# Antibody Fv design against a DUF1330 domain-containing protein

Target, the DUF1330 domain-containing protein from Reichenbachiella sp.: MEKVILVVLATINPLEKEAANHYMTQANEMFKSVGAKPLYKYPLEKQFIGKLNIQMTAAIEFPNQKSFDAVFESEAYQQLIPDREKGFSFLNAYISKPAAK

Starting Fv, numbered sequentially along its heavy (H:) and light (L:) chains: VH: EVQLVQSGAEVKKPGASVKVSCKASGYTDIYLHTHWVRQAPGQGLEWMGRIKSHSGETNYAQKFQGRVTMTRDTSISTAYMELSRLRSDDTAVYYCARANLDYWGQGTLVTVSS VL: QSVLTQPPSVSEAPRQRVTISCSGSSSNIEGYNIHWYQQLPGKAPKLLIYYNNNRRAGVSDRFSGSKSGTSASLAISGLQSEDEADYYCAAYDSSLSAIVFGGGTKLTVL

Predicted starting complex, target first:
Amino acid sequence: MEKVILVVLATINPLEKEAANHYMTQANEMFKSVGAKPLYKYPLEKQFIGKLNIQMTAAIEFPNQKSFDAVFESEAYQQLIPDREKGFSFLNAYISKPAAK
Amino acid sequence: EVQLVQSGAEVKKPGASVKVSCKASGYTDIYLHTHWVRQAPGQGLEWMGRIKSHSGETNYAQKFQGRVTMTRDTSISTAYMELSRLRSDDTAVYYCARANLDYWGQGTLVTVSS
Amino acid sequence: QSVLTQPPSVSEAPRQRVTISCSGSSSNIEGYNIHWYQQLPGKAPKLLIYYNNNRRAGVSDRFSGSKSGTSASLAISGLQSEDEADYYCAAYDSSLSAIVFGGGTKLTVL
């Protein structure tokens, strides 16, 4: 089964840190429950090149597409969407796959 | 901006069917559920069911089992609700809503009269 | 009859506080999150409170939610005329495998 990589670029809304933290905590528990593993999470300290103001990046590896779908199609995830919208002033997420070896 | 835009008002006779559409825009997340909720004149909100946009899996309220069919066309980001064997007490405004009911369409008035 | 029970109406004077109750059971409120919706006359419902006590972005801090056991409450402080609306609670119910709404509460600001 081919693994699926979720790549996230985000900026937390500083006025809504509690919502952002709740979303991240609950989403990470759902990721863990399907065997997904964090690959990295970094704050972005200083913009070096470009115009997009992003303050953090992360990647999560899912065992397969079915586990990815199970999380993001779940009733539990649907309930977190208001926290995601409130807690992040910017959030883009991308579905990718592991680099070939 | 997130928008759910529904098809226009309809007038039907008892025994007929109606199919209401709900076109989503302003977001790219294809994993969101679409719910259907109706409201008879002067009455409260009544959940009819939901469809998972990605899988197409449906869950209908028991009251509507056998009369309601929910479908979607992911290529045009549109969900549909069809209600058959209409009767006068099906006169209501029909709403679609996404996810855990965080955004709602404008409503579609369906009038069933003889 | 609604699975979730709300008073049909409540009223209170401007600038005062009102509480709207929602009573359920172990198959819904006790085990699952509750949400609150505001419906202004002639408009679609709008999510106010999600996940028991979280305000949606843009909702005034005059609105608050709480849950205890099989009951939940929506409180509105500093009442204003624009708060006049119908208010609905909603939750998943495991015995019905469905979302259930309360019967709605009409708020009047006198």
């Amino acid at each position: 089964m081919e693994k699926v990589i979720l790549v996230v670029l985000a900026t937390i809304n500083p006025l809504e840190k509690e919502a952002a933290n709740h979303y991240m905590t609950q989403a990470n528990e759902m990721f863990k429950s399907v065997g997904a593993k964090p690959l990295y999470k970094y704050p972005l300290e200083k913009q070096f090149i470009g115009k997009l103001n992003i303050q953090m990046t992360a990647a999560i590896e899912f065992p397969n597409q079915k586990s990815f779908d199970a999380v993001f199609e779940s009733e539990a995830y649907q309930q977190l969407i208001p926290d995601r919208e409130k807690g992040f002033s910017f959030l883009n997420a991308y579905i990718s796959k592991p680099a070939a070896k | 901006e997130v928008q759910l835009v529904q098809s226009g008002a309809e007038v039907k006779k008892p025994g007929a069917s109606v199919k209401v559409s709900c076109k989503a825009s302003g977001y790219t997340d294809i994993y969101l559920h679409t719910h259907w909720v109706r409201q008879a004149p002067g009455q409260g909100l009544e959940w009819m069911g939901r469809i998972k946009s990605h899988s197409g899996e449906t869950n209908y309220a028991q009251k509507f089992q056998g009369r309601v069919t929910m479908t979607r066309d992911t290529s045009i980001s549109t969900a549909y609700m069809e209600l058959s064997r209409l009767r006068s007490d099906d006169t209501a405004v029909y709403y679609c809503a996404r996810a855990n009911l965080d955004y709602w369409g404008q409503g579609t008035l369906v009038t069933v009269s003889s | 009859q609604s699975v979730l029970t709300q008073p049909p109406s409540v009223s209170e004077a401007p600038r005062q506080r009102v509480t709207i109750s929602c009573s359920g059971s172990s198959s819904n409120i006790e085990g699952y999150n509750i949400h609150w919706y505001q419906q202004l006359p002639g408009k679609a419902p709008k999510l106010l409170i999600y996940y028991n006590n979280n305000r949606r972005a843009g909702v005034s801090d005059r609105f608050s939610g709480s849950k205890s056991g099989t009951s939940a409450s929506l409180a509105i402080s500093g009442l204003q005329s624009e708060d006049e609306a119908d208010y609905y609670c909603a939750a998943y119910d495991s015995s019905l495998s469905a979302i259930v709404f309360g019967g709605g509460t009409k708020l009047t600001v006198l």

All structures and changes in binding were computed rather than measured.

## Candidate 1

H:N100A in CDR-H3 was predicted to favor binding and became the running best. Both asparagine and alanine rested against target Gln79, so the contacts did not explain the gain.

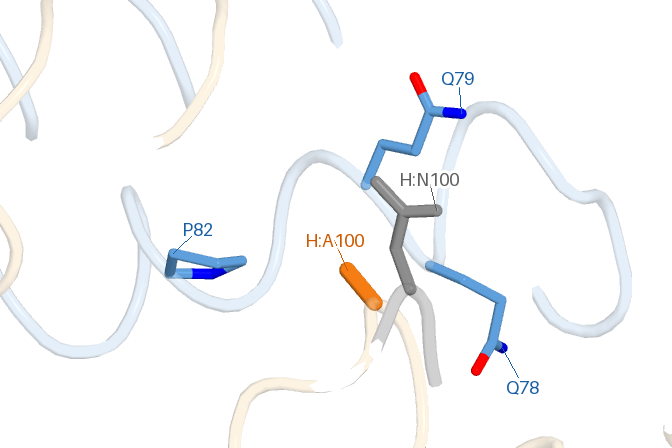
H:N100A with target Gln78, Gln79 and Pro82 (old side chain gray, new orange, target blue). Each close-up shows one of several predicted models, with close polar atoms joined by dashes; only those that persist from model to model count as bonds in the text.

## Candidate 2

With H:R98Y in CDR-H3, predicted affinity fell sharply, and the edit was dropped. Arginine had formed a salt bridge with target Glu85, whereas tyrosine found no lasting partner. Losing a positive charge beside this acidic residue probably contributed.

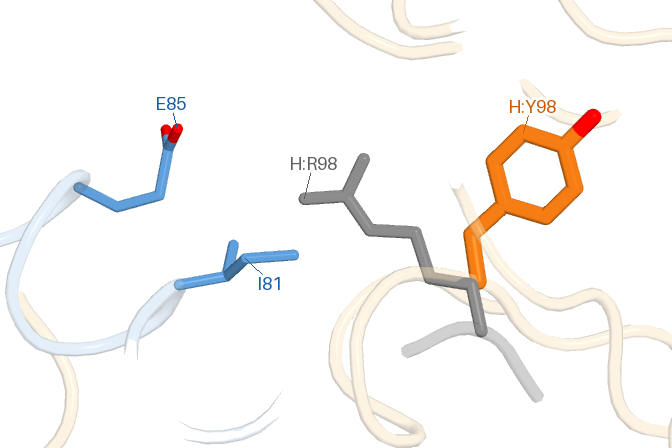
H:R98Y with target Ile81 and Glu85.

## Candidate 3

H:D102S and L:N33Y were tried; binding dropped, per model, and neither was kept. Serine removed a CDR-H3 negative charge near target Glu85, which gained a hydrogen bond from H:Tyr103 but lost its salt bridge to H:Arg98, possibly a poor trade. In CDR-L1, tyrosine lost asparagine's faint contact with target Gln79.

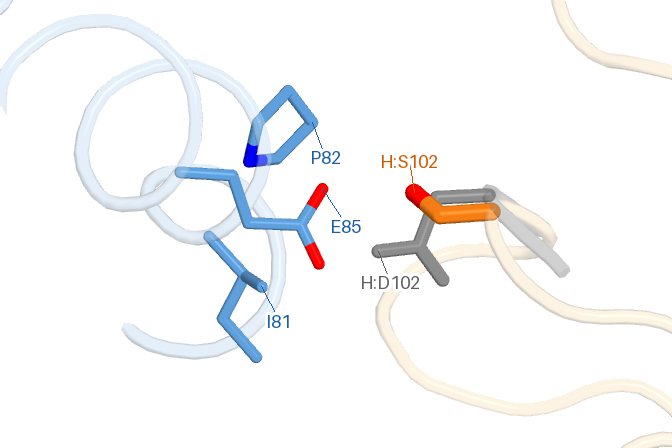
H:D102S with target Ile81, Pro82 and Glu85.

## Candidate 4

Together, H:Y31F, H:K52S, H:S55P and L:Y51R were predicted to strongly disfavor binding and were discarded. In the running best, H:Tyr31 hydrogen-bonded to target Gln65 and Asp69, H:Lys52 and H:Ser55 engaged Glu73, and L:Tyr51 lay against His22, Gln79 and Leu80. The candidate could not be placed reliably, so its new contacts were unknown.

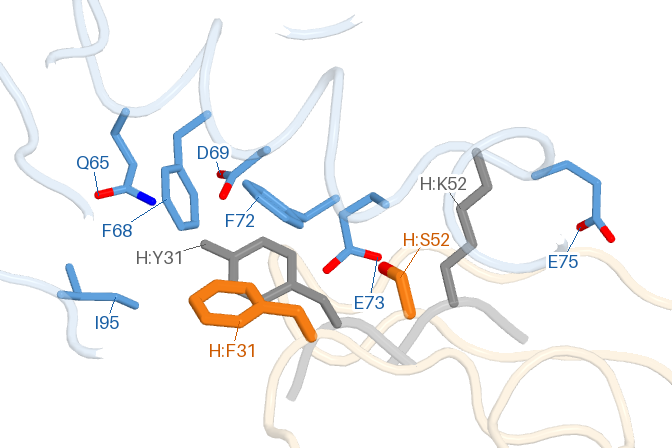
H:Y31F and H:K52S with target Gln65, Phe68, Asp69, Phe72 and Glu73.

## Candidate 5

With H:Y31I, H:R98A, H:A100H and L:Y51S, expected affinity decreased greatly, and the running best stood. The edits removed two interface tyrosines and the arginine paired with target Glu85, while adding bulk beside target Gln79. No trustworthy binding arrangement emerged to show which mattered most.

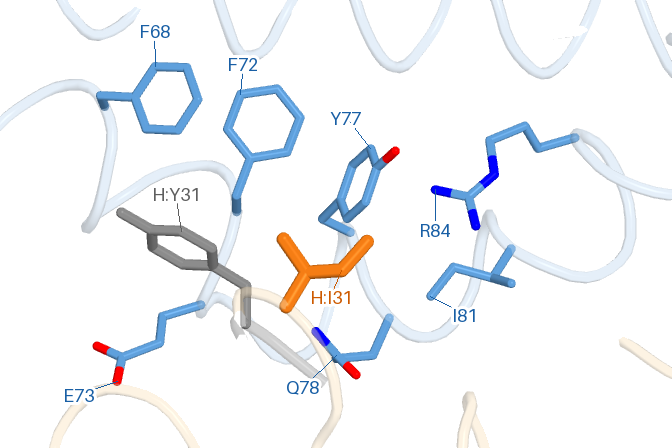
H:Y31I laid onto the earlier design's pose, with target Phe68, Phe72, Glu73 and Gln78.

## Candidate 6

H:L32A and L:N54R were tried; modelled binding rose, and both joined the running best. In CDR-L2, asparagine had lacked a stable contact, whereas the longer, positive arginine formed salt bridges to target Glu18 and Asp83 and leaned on His22. L:Asn33 also gained a hydrogen bond to target Gln79. In CDR-H1, leucine had only grazed target Gln78 and Ile81, and alanine still grazed Gln78. Arginine seemed the likelier contributor, although neither edit was tested alone.

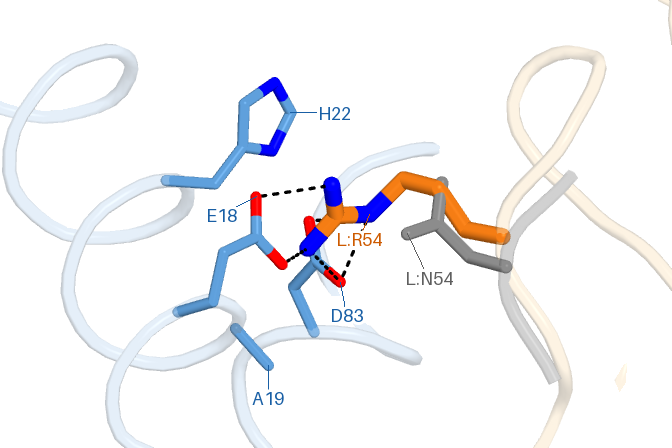
L:N54R with target Glu18, Ala19, His22 and Asp83.

## Candidate 7

The combination of H:Y31R, L:Y50L, L:Y51F and L:R54H heavily disfavored computed binding and was rejected. H:Arg31 formed salt bridges to target Asp69 and Glu73 but lost tyrosine's hydrogen bond to Gln65. L:Leu50 gave up the hydrogen bond to target Asp83, and L:His54 offered a hydrogen bond there in place of arginine's salt bridges. L:Phe51 preserved the earlier packing.

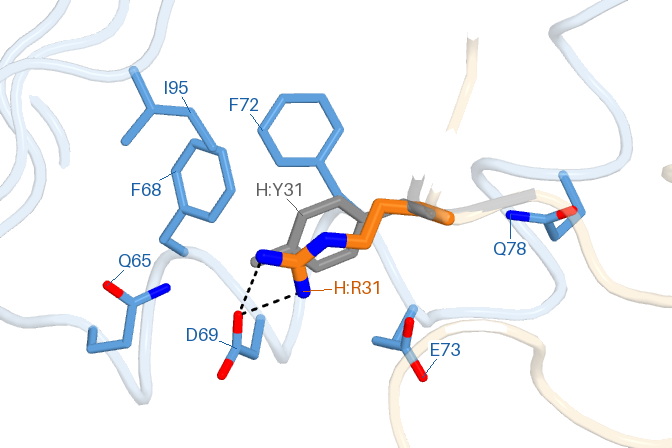
H:Y31R with target Gln65, Phe68, Asp69, Phe72 and Glu73.

## Candidate 8

With H:R50N and H:D102L, predicted affinity stayed about level, and neither was carried forward. Asparagine lost the CDR-H2 salt bridge to target Glu75. Leucine sat against target Pro82 and Glu85 without aspartate's like charge. A loss and a gain may have cancelled, or both may have mattered little.

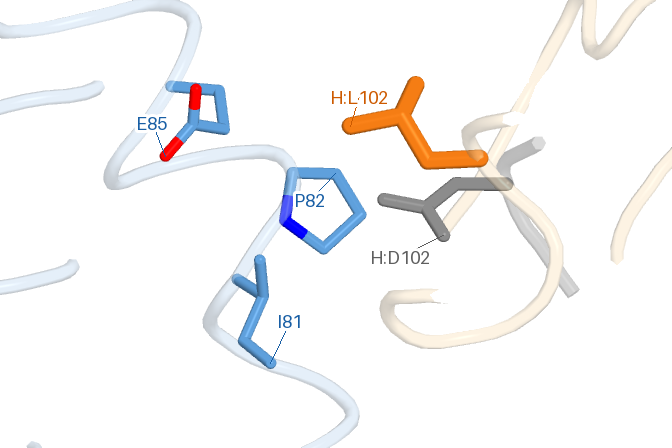
H:D102L with target Ile81, Pro82 and Glu85.

## Candidate 9

H:Y31R and L:R55W were tried; binding dropped steeply, per model, and both were discarded. L:Trp55 kept the backbone hydrogen bond to target Lys86. H:Arg31 again traded tyrosine's side-chain hydrogen bonds for salt bridges to target Asp69 and Glu73, while H:His54 lost its bond to Asp69. A rigid ring may suit the surface of target Phe68 and Phe72 better than a flexible, charged chain, though the light-chain edit could also have hurt.

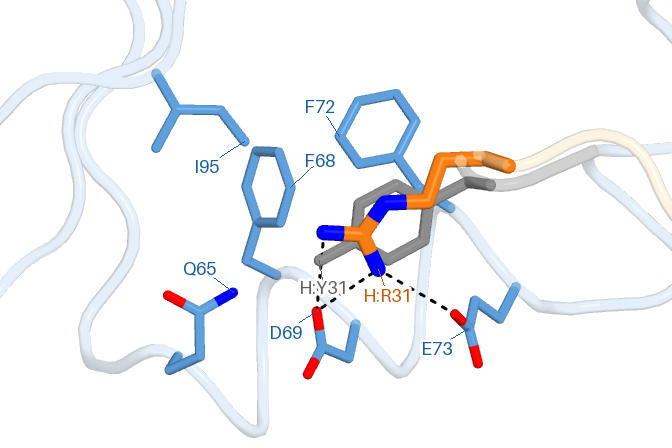
H:Y31R with target Phe68, Asp69, Phe72 and Glu73.

## Candidate 10

H:E57R in CDR-H2 had a roughly neutral influence on predicted binding and was not kept. Neither side chain engaged the target consistently, and H:His54 lost its hydrogen bond to target Asp69. Reversing the charge here was apparently not enough by itself.

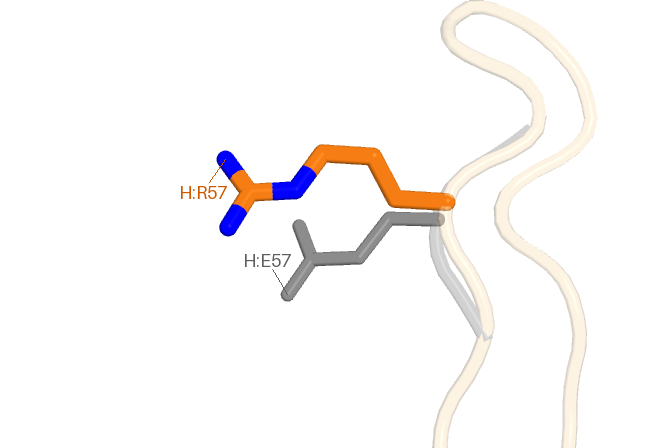
H:E57R, with no target residue near enough to draw.

## Candidate 11

With H:Y31V, H:R98S, H:Y103W and L:N33F, computed affinity decreased sharply, leaving the running best unchanged. Valine lacked H:Tyr31's ring and hydroxyl, and phenylalanine could not reproduce L:Asn33's hydrogen bond to target Gln79. H:Tyr103 had rested on target Glu85, while H:Arg98 had no persistent contact at this stage. The new complex was too uncertain to interpret.

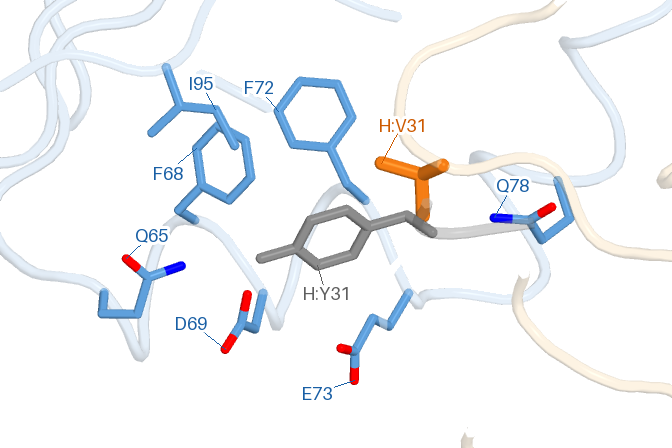
H:Y31V with target Gln65, Phe68, Asp69 and Phe72.

## Candidate 12

H:S55N, H:A99K, H:D102Y and L:Y50K were tried; modelled binding fell far below the running best, and all were dropped. The original residues had contacted target Glu73, Ile81, Pro82 and Asp83. Lysines may have fitted poorly beside nonpolar Ile81 and Pro82, but there was no dependable pose to confirm this.

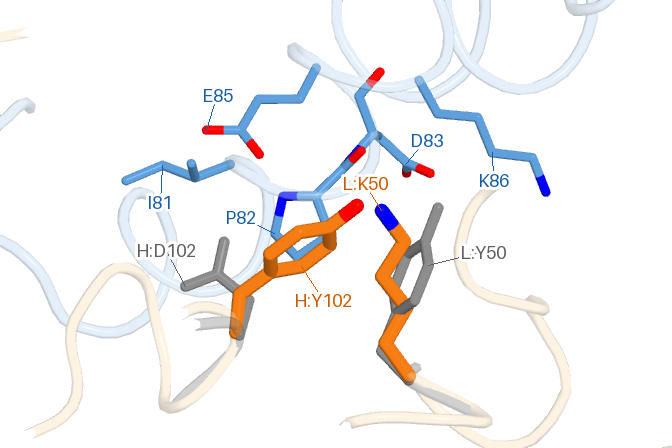
L:Y50K and H:D102Y laid onto the earlier design's pose, with target Ile81, Pro82, Asp83 and Glu85.

## Candidate 13

H:Y31F in CDR-H1 and L:Y50P in the framework were together predicted to strongly disfavor binding and were rejected. Phenylalanine retained the packing but, lacking a hydroxyl, lost the hydrogen bonds to target Gln65 and Asp69. Proline still touched target Pro82 but lost Asp83, and may have strained the backbone. The result suggested that one or both tyrosines supplied more than bulk.

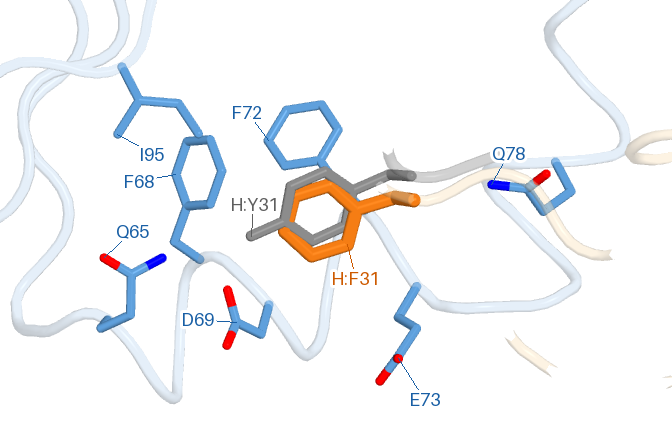
H:Y31F with target Gln65, Phe68, Asp69 and Phe72.

## Candidate 14

With H:H54R in CDR-H2, expected affinity essentially stayed put, and histidine was retained. A hydrogen bond to target Asp69 became a salt bridge, while contact with Glu73 persisted. Exchanging one polar link for another to the same partner seemed to add little.

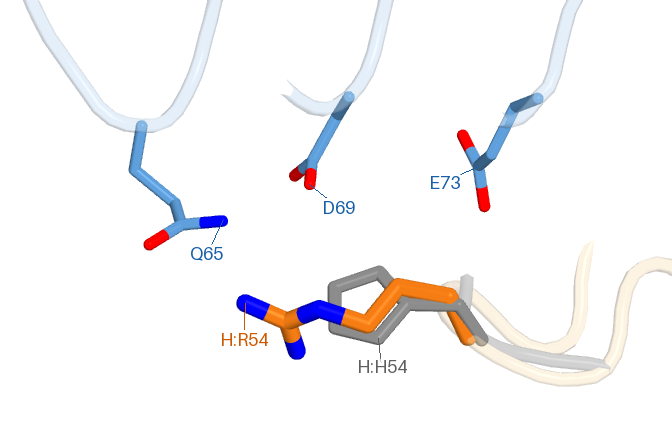
H:H54R with target Gln65, Asp69 and Glu73.

## Candidate 15

H:T34Q, H:S55R, H:E57R and L:I34V were tried; binding rose, per model, and all four entered the running best. H:Ser55 had hydrogen-bonded to target Glu73, whereas H:Arg55 lay against Gln65 and formed a salt bridge with Asp69. H:Arg57 now bridged to both Asp69 and Glu73. H:Ser53 gained a hydrogen bond to Glu73 as H:His54 let go of both acids. Position 34 made no lasting target contact in either chain, before or after.

Added positive charge plausibly suited this acidic patch. Since H:E57R alone had been neutral, any benefit from it probably depended on the accompanying edits.

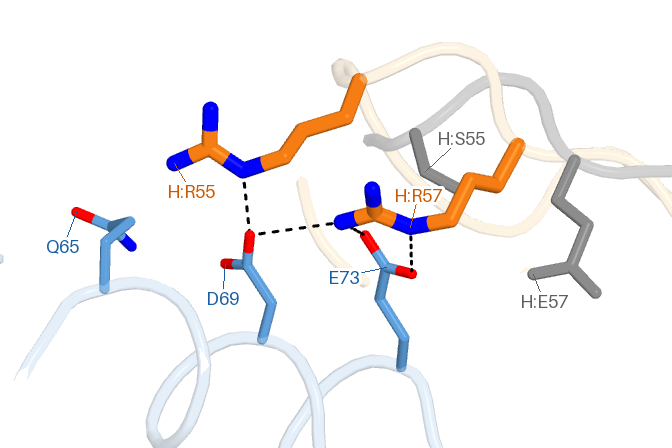
H:S55R and H:E57R with target Gln65, Asp69 and Glu73.

## Candidate 16

Jointly, H:R55H, H:R57Y, L:Y50L and L:R54Q greatly disfavored predicted binding and were discarded. H:His55 made hydrogen bonds to target Asp69 and Glu73 but no salt bridge, and H:Tyr57 disengaged. L:Leu50 lost its hydrogen bond to target Asp83, which L:Gln54 merely brushed, and the bridge to Glu18 disappeared. Withdrawing partners from two acidic patches at once probably explained the fall.

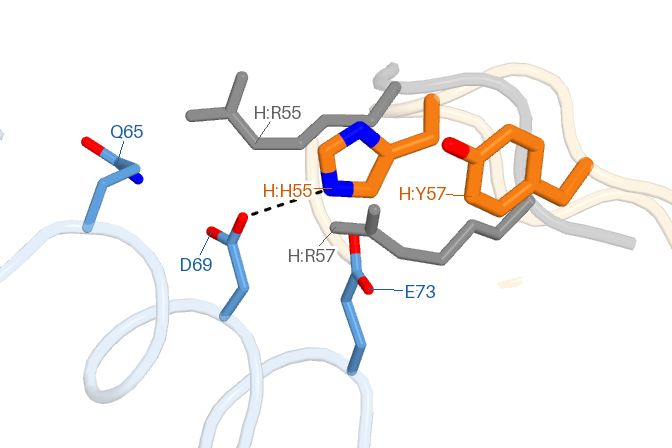
H:R55H and H:R57Y with target Gln65, Asp69 and Glu73.

## Candidate 17

With L:R54K, modelled affinity held about steady, and arginine stayed. Lysine kept the packing against target His22 and Asp83 without the salt bridges to Glu18 and Asp83. A long, positive side chain may therefore have mattered more than those exact pairings.

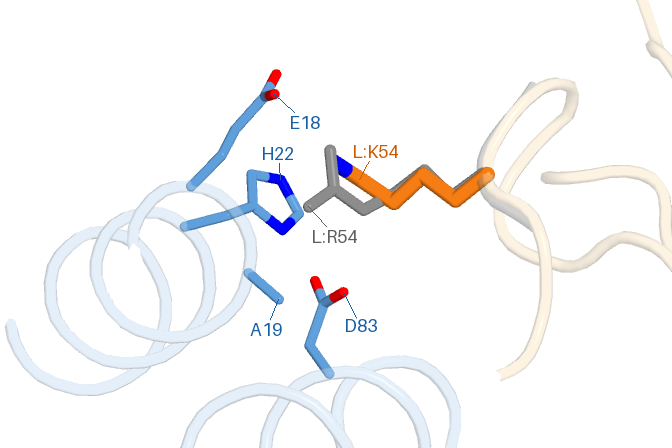
L:R54K with target Glu18, Ala19, His22 and Asp83.

## Final design

Candidate 15 was the overall best: VH: EVQLVQSGAEVKKPGASVKVSCKASGYTDIYAHQHWVRQAPGQGLEWMGRIKSHRGRTNYAQKFQGRVTMTRDTSISTAYMELSRLRSDDTAVYYCARAALDYWGQGTLVTVSS VL: QSVLTQPPSVSEAPRQRVTISCSGSSSNIEGYNVHWYQQLPGKAPKLLIYYNNRRRAGVSDRFSGSKSGTSASLAISGLQSEDEADYYCAAYDSSLSAIVFGGGTKLTVL

It carried H:L32A, H:T34Q, H:S55R, H:E57R, H:N100A, L:I34V and L:N54R. Its predicted binding was far better than the starting Fv's, and its interface was modelled with confidence.

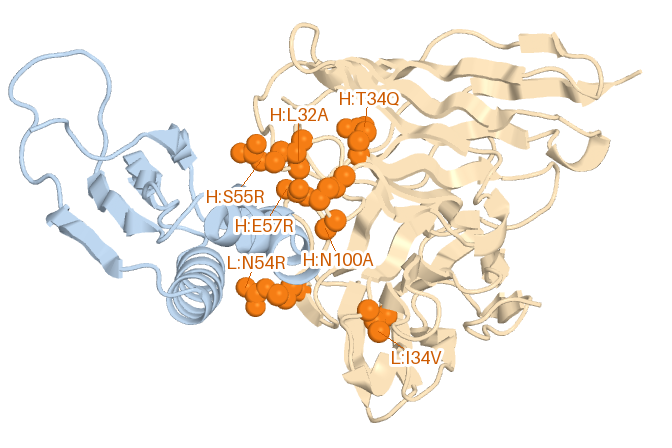
The final complex, with the target pale blue, the binder pale orange and side chains changed from the start as orange spheres.

## What this target wants from a binder

The predictions favored tyrosines and positive charges against a largely helical, acidic surface. H:Tyr31 combined packing on target Phe68 and Phe72 with hydrogen bonds to Gln65 and Asp69. L:Tyr50 did likewise at target Pro82 and Asp83, and L:Tyr51 covered His22, Gln79 and Leu80. Every candidate that replaced any of these fared far worse, although each carried other edits too.

Favored designs placed H:Arg55 and H:Arg57 together by target Asp69 and Glu73, H:Arg98 near Glu85, and arginine or lysine at L:54 near His22 and Asp83. Alanine was preferred to asparagine at H:100. Extra arginine was no general remedy, as single additions at H:54 and H:57 changed little.

The predictions argued against trading away the interface tyrosines, even for new salt bridges, against tyrosine at H:98, and against stripping positive charge from several acid-facing positions at once.